# Reading nanobody edits against CydC

The target is the ABC transporter domain of Escherichia coli CydC, a glutathione/L-cysteine transport system ATP-binding/permease protein.

Target sequence: LTLRDVQFTYPEQSQQALKGISLQVNAGEHIAILGRTGCGKSTLLQQLTRAWDPQQGEILLNDSPIASLNEAALRQTISVVPQRVHLFSATLRDNLLLASPGSSDEALSEILRRVGLEKLLEDAGLNSWLGEGGRQLSGGELRRLAIARALLHDAPLVLLDEPTEGLDATTESQILELLAEMMREKTVLMVTHRLRGLSRFQQIIVMDNGQIIEQGTHAELLARQGRYYQFKQG

Starting nanobody, numbered sequentially rather than by an antibody scheme: ELQLVESGGGLVQAGGSLTVSCAASGRTFGIDYMGWSRQAPGKERELVAVISGGGYTIYADTVKGRFTISRDNAKNTLYLQMNSLKPEDTAMYYCAATVGFAEDTEYWGQGTQVTVSG

The two are predicted to dock like this:
């Protein structure tokens, strides 16, 4: 994944949301993008899923312009763990098969066990109703379900959008450990405003006002005592 | 901005058929799921059908076997073919799409009215 001078302004706005983003992500790397709301990190993810295309610059996946990929090819390359987990009024099986229609019941049950959702298999199993009047899922369970969907989709690049937002510290640690274990062999790009768990990432990118202002490992950024250091102290 | 515009609603006799459609415009890449929901007067909105980007479909039990959801990627248009219509199917039918990343992951159209006379 390579970004070269990516620039973007939303329709009806005069100020650029991305003001020249250049970044290289190698296969198997885990990269974190840190910044406050409005810094451009969500806009950057929208460029990677082609919800918006850049107005200037280019994005390359394995040396091919992302703009040259059709939707099916993009979908095969990228898995998404969204900030807001959408739970459909349907069975547990249906909520998983949306991500990977061809998966067997055995594969679905195994992934639920691996993400720590085996409790959902009690009683009606994969036929458990998640809609109106059915099983309610906690914030942590919803995150684990989103991770299960991403693993079933099994794309080489995984985009994580604020994966621990709104969780208590204990649940956040559990989710971060799960992500580290289950995504070990994937290329990972995580956007967050939270500092927990970032020491294990190969690169941390600090964004502000549509620009990259710092880049490095946890240790390097702390030693520079810049914006990342200030986030750590606050 | 993603915009969803439904059309094709109308009055139909019980036992009849109707197709409603939903045209998506604006930013259309990045849509993970599209679907139909409906709301009858005095009732809460209920899911009717969903189709994923990979083509997996979900139907509410009340419409299974009678309704078919489909998607034309070239036209960015979602369809709901409704057969064997019943008066209970009378509702405002809304198109919805779920989009990852920047904002609320759920977008809705303004709806199209389907009325089934007994």
């Amino acid at each position: 994944l390579t970004l070269r001078d990516v620039q973007f302004t939303y329709p009806e706005q005069s100020q650029q949301a991305l003001k020249g983003i250049s970044l290289q992500v190698n296969a198997g790397e885990h990269i974190a993008i840190l910044g406050r709301t409005g810094c451009g990190k969500s806009t950057l993810l929208q460029q990677l899923t082609r919800a918006w295309d850049p107005q200037q610059g280019e994005i390359l996946l394995n040396d091919s312009p992302i703009a040259s990929l059709n939707e099916a090819a993009l979908r095969q390359t990228i898995s998404v763990v969204p900030q807001r987990v959408h739970l459909f009024s349907a069975t547990l099986r249906d909520n998983l098969l949306l991500a990977s229609p061809g998966s067997s019941d055995e594969a679905l049950s195994e992934i639920l066990r691996r993400v720590g959702l085996e409790k959902l298999l009690e009683d009606a199993g994969l036929n458990s109703w998640l809609g109106e009047g059915g099983r309610q899922l906690s914030g942590g369970e919803l995150r684990r379900l989103a991770i299960a969907r991403a693993l079933l989709h099994d794309a080489p690049l995984v985009l994580l959008d604020e994966p621990t937002e709104g969780l208590d510290a204990t649940t956040e640690s559990q989710i971060l450990e799960l992500l580290a274990e289950m995504m070990r062999e994937k290329t990972v790009l995580m956007v967050t405003h939270r500092l927990r768990g970032l020491s294990r990432f190969q690169q941390i990118i600090v964004m502000d006002n549509g620009q990259i202002i710092e880049q490095g490992t946890h240790a390097e950024l702390l030693a520079r005592q810049g914006r990342y250091y200030q986030f750590k102290q606050g | 901005e993603l915009q969803l515009v439904e059309s094709g609603g109308g009055l139909v006799q019980a036992g009849g058929s109707l197709t409603v459609s939903c045209a998506a415009s604006g930013r259309t890449f990045g849509i993970d799921y599209m679907g139909w929901s409906r709301q009858a007067p005095g009732k809460e909105r209920e899911l009717v059908a969903v189709i994923s980007g990979g083509g997996y479909t979900i139907y509410a039990d009340t419409v299974k076997g009678r309704f078919t959801i489909s998607r034309d990627n070239a036209k960015n248009t979602l369809y709901l073919q409704m057969n064997s219509l019943k008066p209970e199917d009378t509702a405002m039918y809304y198109c919805a799409a779920t989009v990852g990343f920047a904002e609320d992951t759920e977008y809705w159209g303004q709806g199209t009215q389907v009325t089934v006379s007994g």

Every structure and outcome here is a computed prediction, with nothing measured in a lab.

## CDR3 and CDR2 contacts

The first candidate carries G100P in the binder's CDR3, where the glycine has no steady contact with the target. Given G100P, the candidate is expected to bind far better than the starting design, and it becomes the baseline for further edits.

The proline only grazes target Q46, but binder F101 gains a backbone hydrogen bond to that residue, and binder T105 settles against target R84. Proline restricts backbone motion, so it probably helps by holding the loop in a useful shape.

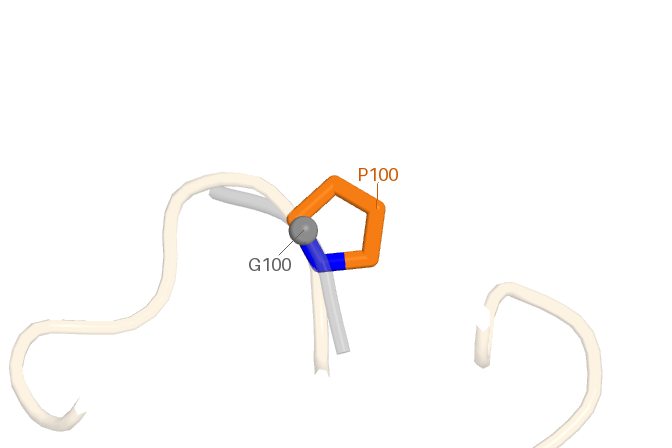
G100P, with no target residue near enough to draw, in the close-up colours of gray for old side chains, orange for new ones and blue for the target. These views use one predicted model apiece and draw its polar contacts as dashes; the description keeps to bonds found in a majority of the models.

The next candidate pairs S52R and G53S in CDR2. Binder S52 rests against target L98, and the G53 backbone hydrogen-bonds to target R75. In short, the pair pushes predicted binding downward, and the baseline stays.

Binder R52 hydrogen-bonds to the backbone of target L98, and S53 to target E71 and R75. However, R52 puts a positive charge beside target R75, and while binder D32 gains a salt bridge to R75, binder R71 loses its own to target E71. Repulsion or crowding may outweigh the added bonds.

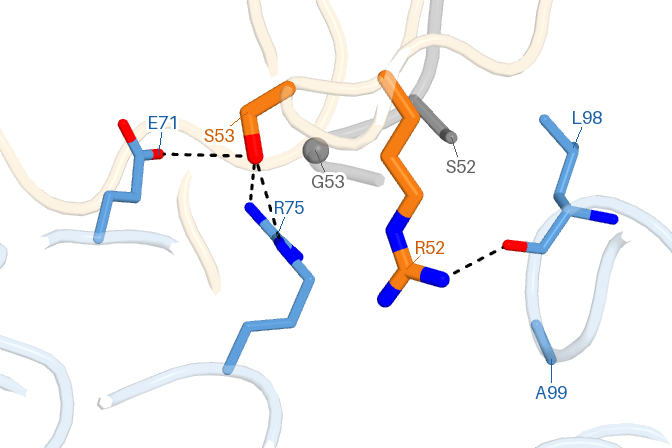
S52R and G53S beside target E71, R75, L98 and A99.

In CDR3, T105Q replaces the threonine lying against target R84. Versus the baseline, this candidate is predicted to bind about equally well, and it is not kept. Glutamine leans on the same arginine, so its extra length seems to add nothing.

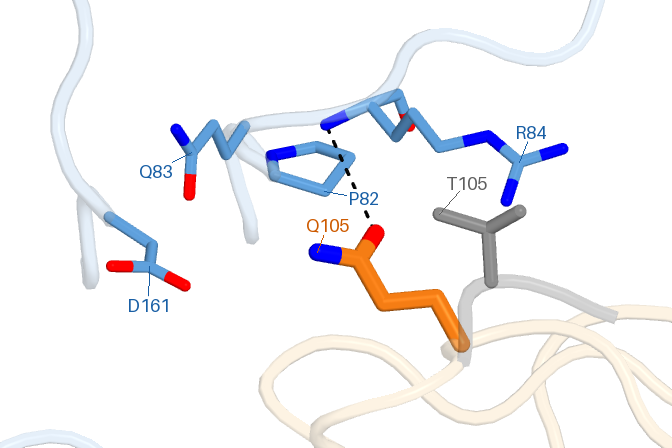
T105Q with target P82, Q83, R84 and D161.

F101L and T105S come together. Binder F101 sits in a largely hydrophobic patch formed by target L45, T49, V80, L159 and D161, while T105 touches target R84. The pair is roughly binding-neutral in the model, so neither edit is retained.

Leucine preserves those contacts except target L159, and serine trades target R84 for a hydrogen bond to target H86. A smaller hydrophobic residue appears acceptable at 101, although the two edits could offset each other.

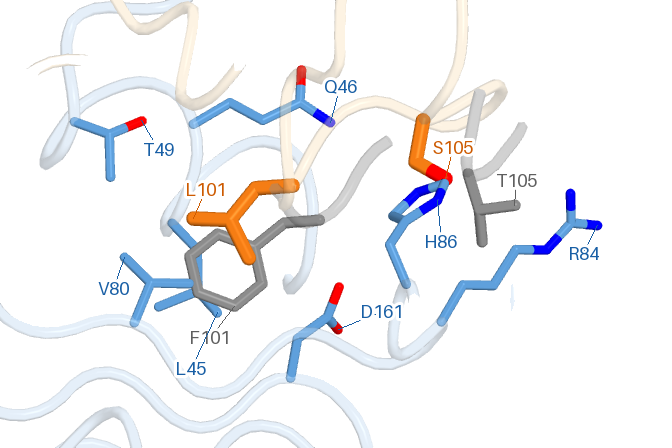
F101L and T105S among target L45, T49, V80, R84 and H86.

Another candidate combines D32E in CDR1 with A102G in CDR3. The old residues only brush target V80 and Q46, respectively. With both edits, it is expected to surpass the baseline in binding, and both are carried forward alongside G100P.

The new residues also make little contact. Binder P100 now meets target V80, while the F101 backbone bond to target Q46 and the T105 contact with target R84 disappear. CDR3 may be reseating itself, but the contacts do not clearly explain the gain, and neither edit can take sole credit.

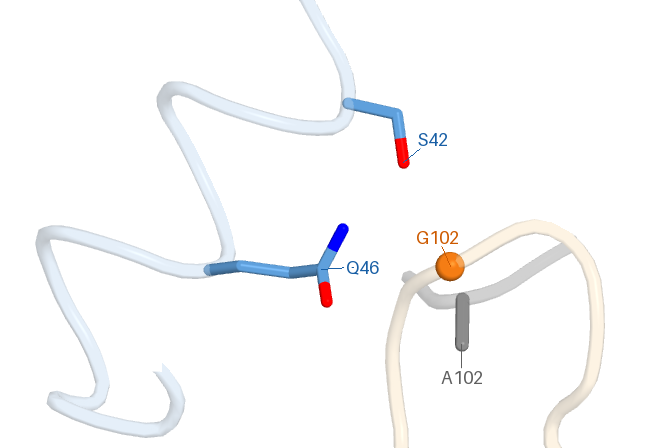
A102G near target S42 and Q46.

## The patches around target V80 and L98

R27E and F101H alter a CDR1 arginine that hydrogen-bonds to target Q46 and the phenylalanine in the patch around target V80. Basically, these edits lower modelled binding, and they are dropped.

Binder E27 lies against target W52, and H101 touches only target Q46. Losing the hydrophobic contacts plausibly costs more than a new bond from the binder's G102 backbone to target D161 returns, though the charge reversal at 27 may contribute.

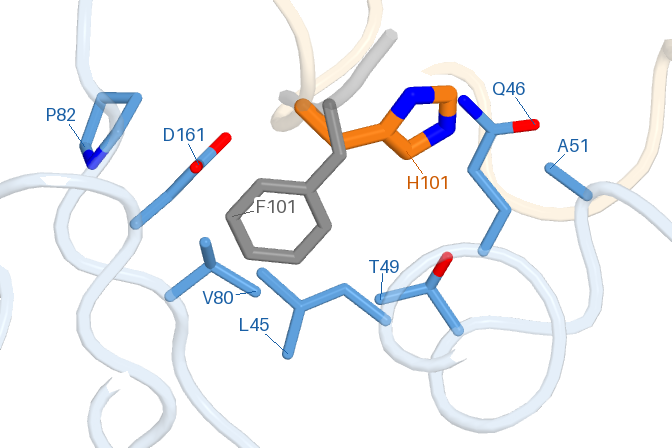
F101H with target L45, Q46, T49, V80 and D161.

S52I and F101Y change that same phenylalanine and the serine that, in this baseline, both touches target L98 and hydrogen-bonds to its backbone. Compared with the baseline, the candidate is predicted to bind far worse and is set aside.

Isoleucine still touches target L98, but its side chain cannot hydrogen-bond, and binder G53 loses its bond to target R75. Tyrosine leaves target V80, L159 and D161 for Q46 and A51, perhaps because its hydroxyl fits the patch poorly. Either edit could be responsible.

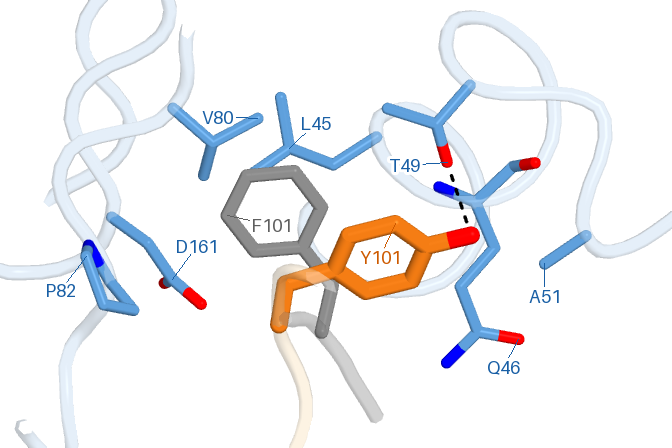
F101Y with target L45, Q46, T49, A51 and V80.

S52I next appears with G53R, so the edited residues are those bonding to the target's L98 backbone and R75. The pair is a large loss for predicted binding, and the baseline holds.

Both hydrogen bonds vanish, as does the salt bridge from binder R71 to target E71. The new arginine scarcely reaches target E71 and L74. This part of CDR2 probably needs small residues to approach the target closely.

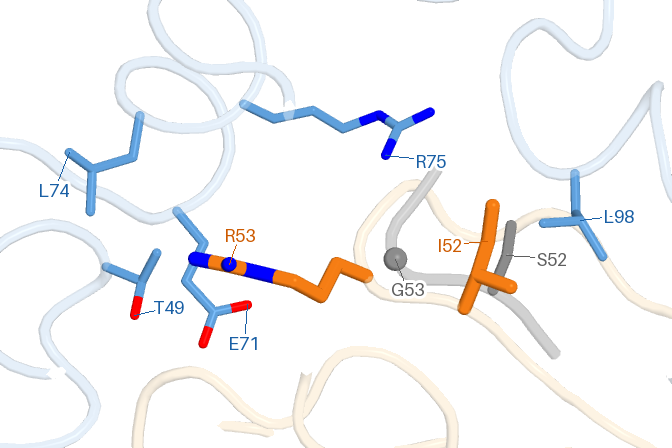
G53R and S52I near target E71, L74, R75 and L98.

Y56E replaces a CDR2 tyrosine that hydrogen-bonds to target D94 and lies across target D94, L97, L98 and P101. Given this edit, the candidate is expected to fall far short of the baseline in binding, so tyrosine stays.

Glutamate retains the last three contacts but loses target D94, and binder S52 and G53 lose their hydrogen bonds too. A carboxylate is likely a poor match for a surface of leucines, proline and an acid, whereas tyrosine offers both a broad ring and a hydrogen-bond donor.

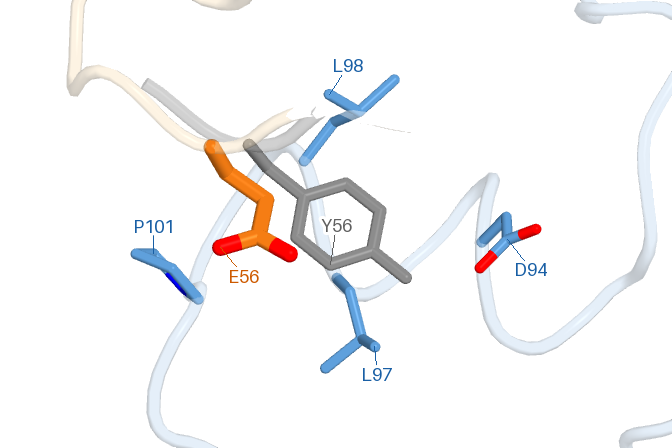
Y56E against target D94, L97, L98 and P101.

## From target R50 across to H86 and F88

In CDR1, F29M replaces a ring nestled against target R50, N70, E71 and L74. Essentially, the edit leaves computed binding where it is, and it is not adopted.

Methionine keeps target R50 and E71 and adds a backbone-to-backbone hydrogen bond with R50. That bond may compensate for the reduced packing.

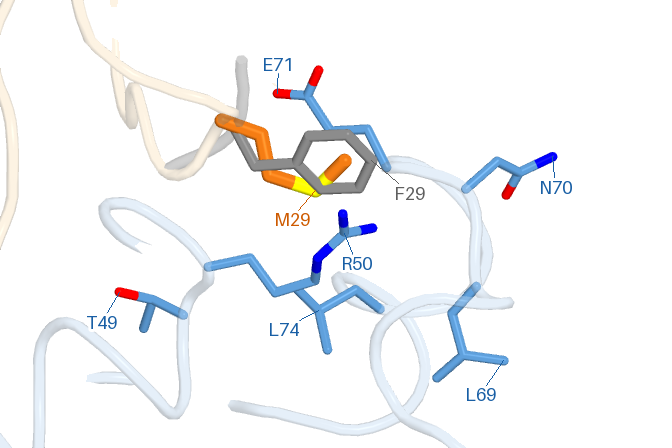
F29M beside target R50, N70, E71 and L74.

S52Q and F101L revisit the serine at target L98 and the phenylalanine at target V80. Relative to the baseline, this candidate is predicted to bind worse, and it goes no further.

Glutamine preserves the bond to the target's L98 backbone, and leucine covers most of its patch. Yet binder G53 and R71 lose their links to target R75 and E71, respectively. Since F101L is tolerated in an earlier pair, suspicion falls on the larger residue at 52, without proof.

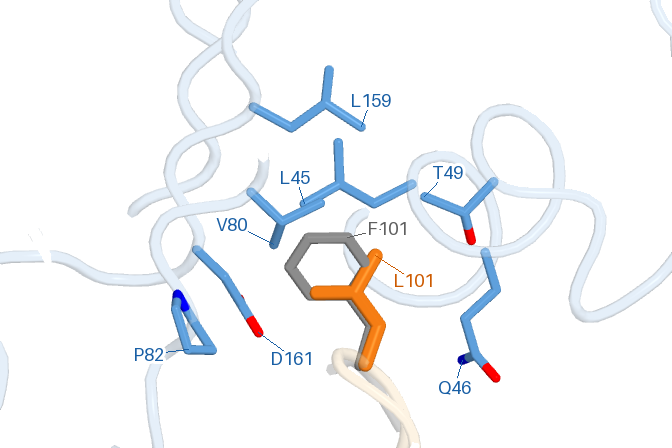
F101L among target L45, T49, V80, L159 and D161.

T98Y changes a CDR3 threonine that only just reaches target H86. The edit is a gain for predicted binding, and it joins the baseline.

Tyrosine presses against both target H86 and F88. Binder T105 also gains a backbone hydrogen bond to target H86, and binder L47 meets target S89. The larger ring probably fills space beside two target rings that threonine is too short to cover.

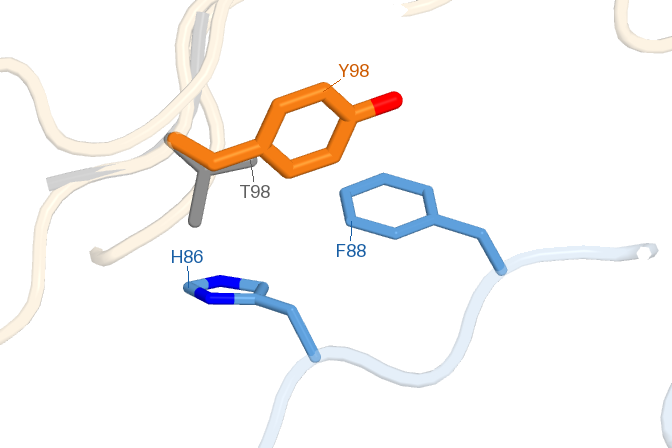
T98Y next to target H86 and F88.

## The CDR2 rim and the CDR3 tip

G54L adds a side chain where CDR2 lightly brushes target R75 and P101. With G54L, the candidate is expected to roughly equal the baseline in binding, so glycine remains. Leucine rests on target A99 and P101, but contact at this apparently peripheral spot seems to be worth little.

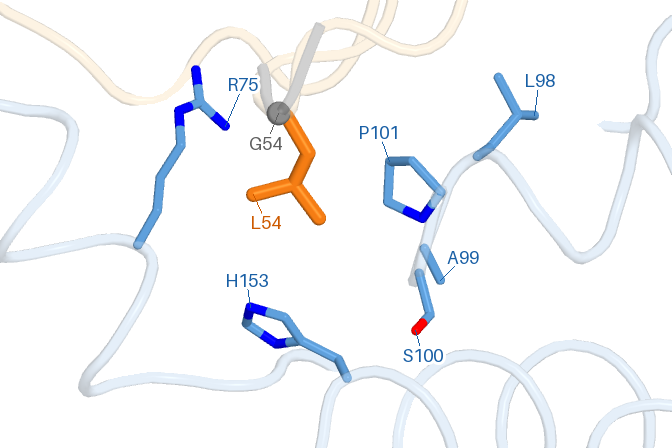
G54L near target R75, A99, P101 and H153.

F101K, on its own, replaces the ring that contacts target L45, T49, V80, L159 and D161. Put simply, it drives predicted binding sharply downward and is discarded.

Lysine forms a salt bridge with target D161 but gives up target T49, V80 and L159. One charge pair apparently cannot repay the lost hydrophobic packing and the cost of drawing a charged group out of water.

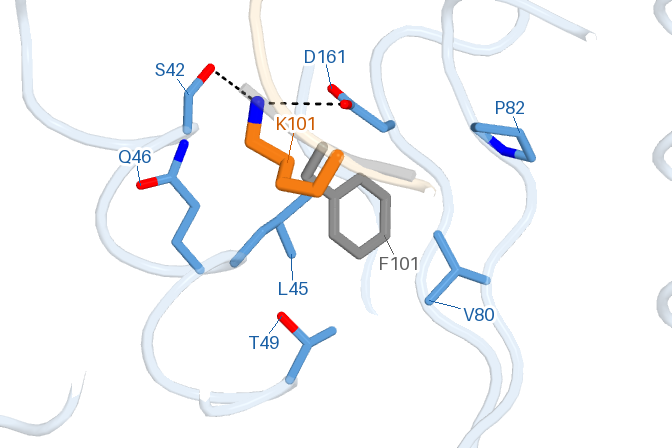
F101K with target S42, L45, Q46, V80 and D161.

I31V and G54E alter two lightly engaged binder residues, I31 near target E71 and G54 near target R75 and P101. Against the baseline, the pair is modelled to bind about as well, and it is not kept.

Valine still only grazes target E71, while glutamate lies against target R75 and P101 and hydrogen-bonds to target H153. As with leucine, added contact at 54 brings no evident benefit, perhaps because the site stays exposed to water.

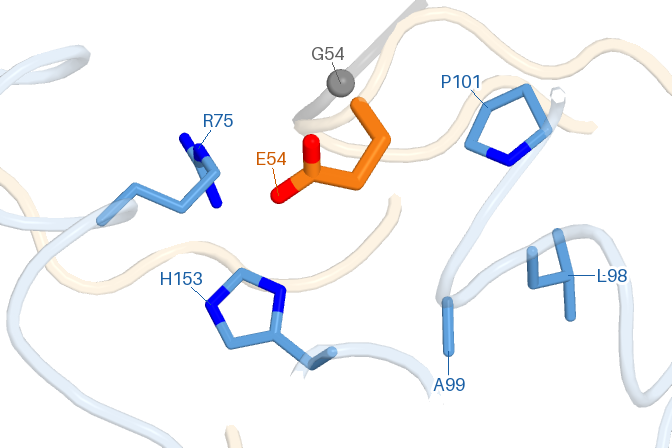
G54E beside target R75, P101 and H153.

## The whole interface

The best design carries D32E, T98Y, G100P and A102G. It is predicted to bind far better than the start, and its interface is modelled with confidence.

Its sequence is: ELQLVESGGGLVQAGGSLTVSCAASGRTFGIEYMGWSRQAPGKERELVAVISGGGYTIYADTVKGRFTISRDNAKNTLYLQMNSLKPEDTAMYYCAAYVPFGEDTEYWGQGTQVTVSG

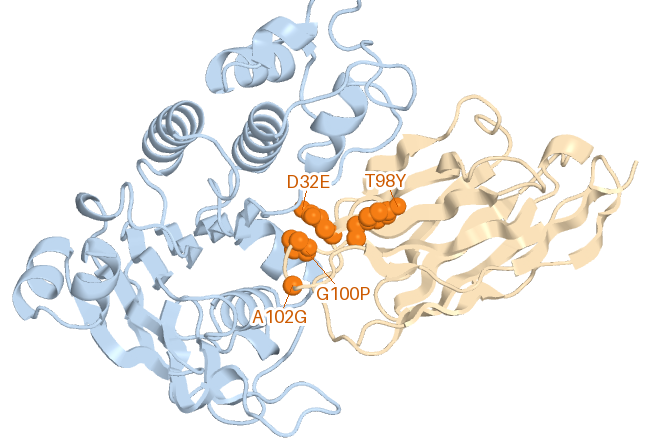
The final complex, with the target pale blue, the binder pale orange and side chains that differ from the start as orange spheres.

The predictions favor a hydrophobic side chain at binder 101, phenylalanine or possibly leucine, for the patch around target L45 and V80. They favor tyrosine at binder 56 for target D94, L97 and L98, and tyrosine at binder 98, which joins binder Y33 against target H86 and F88. Proline at binder 100 seems to support these contacts by shaping CDR3, and binder E32 and G102 are favored as a pair.

Binder positions 52 and 53 look best left as serine and glycine, although every edit there comes with a second change. Positions 29, 31 and 54 tolerate the substitutions tried without improving. The predictions argue against glutamate at binder 56, lysine at 101 and bulk at 52 or 53, even when the edit offers a new hydrogen bond or salt bridge.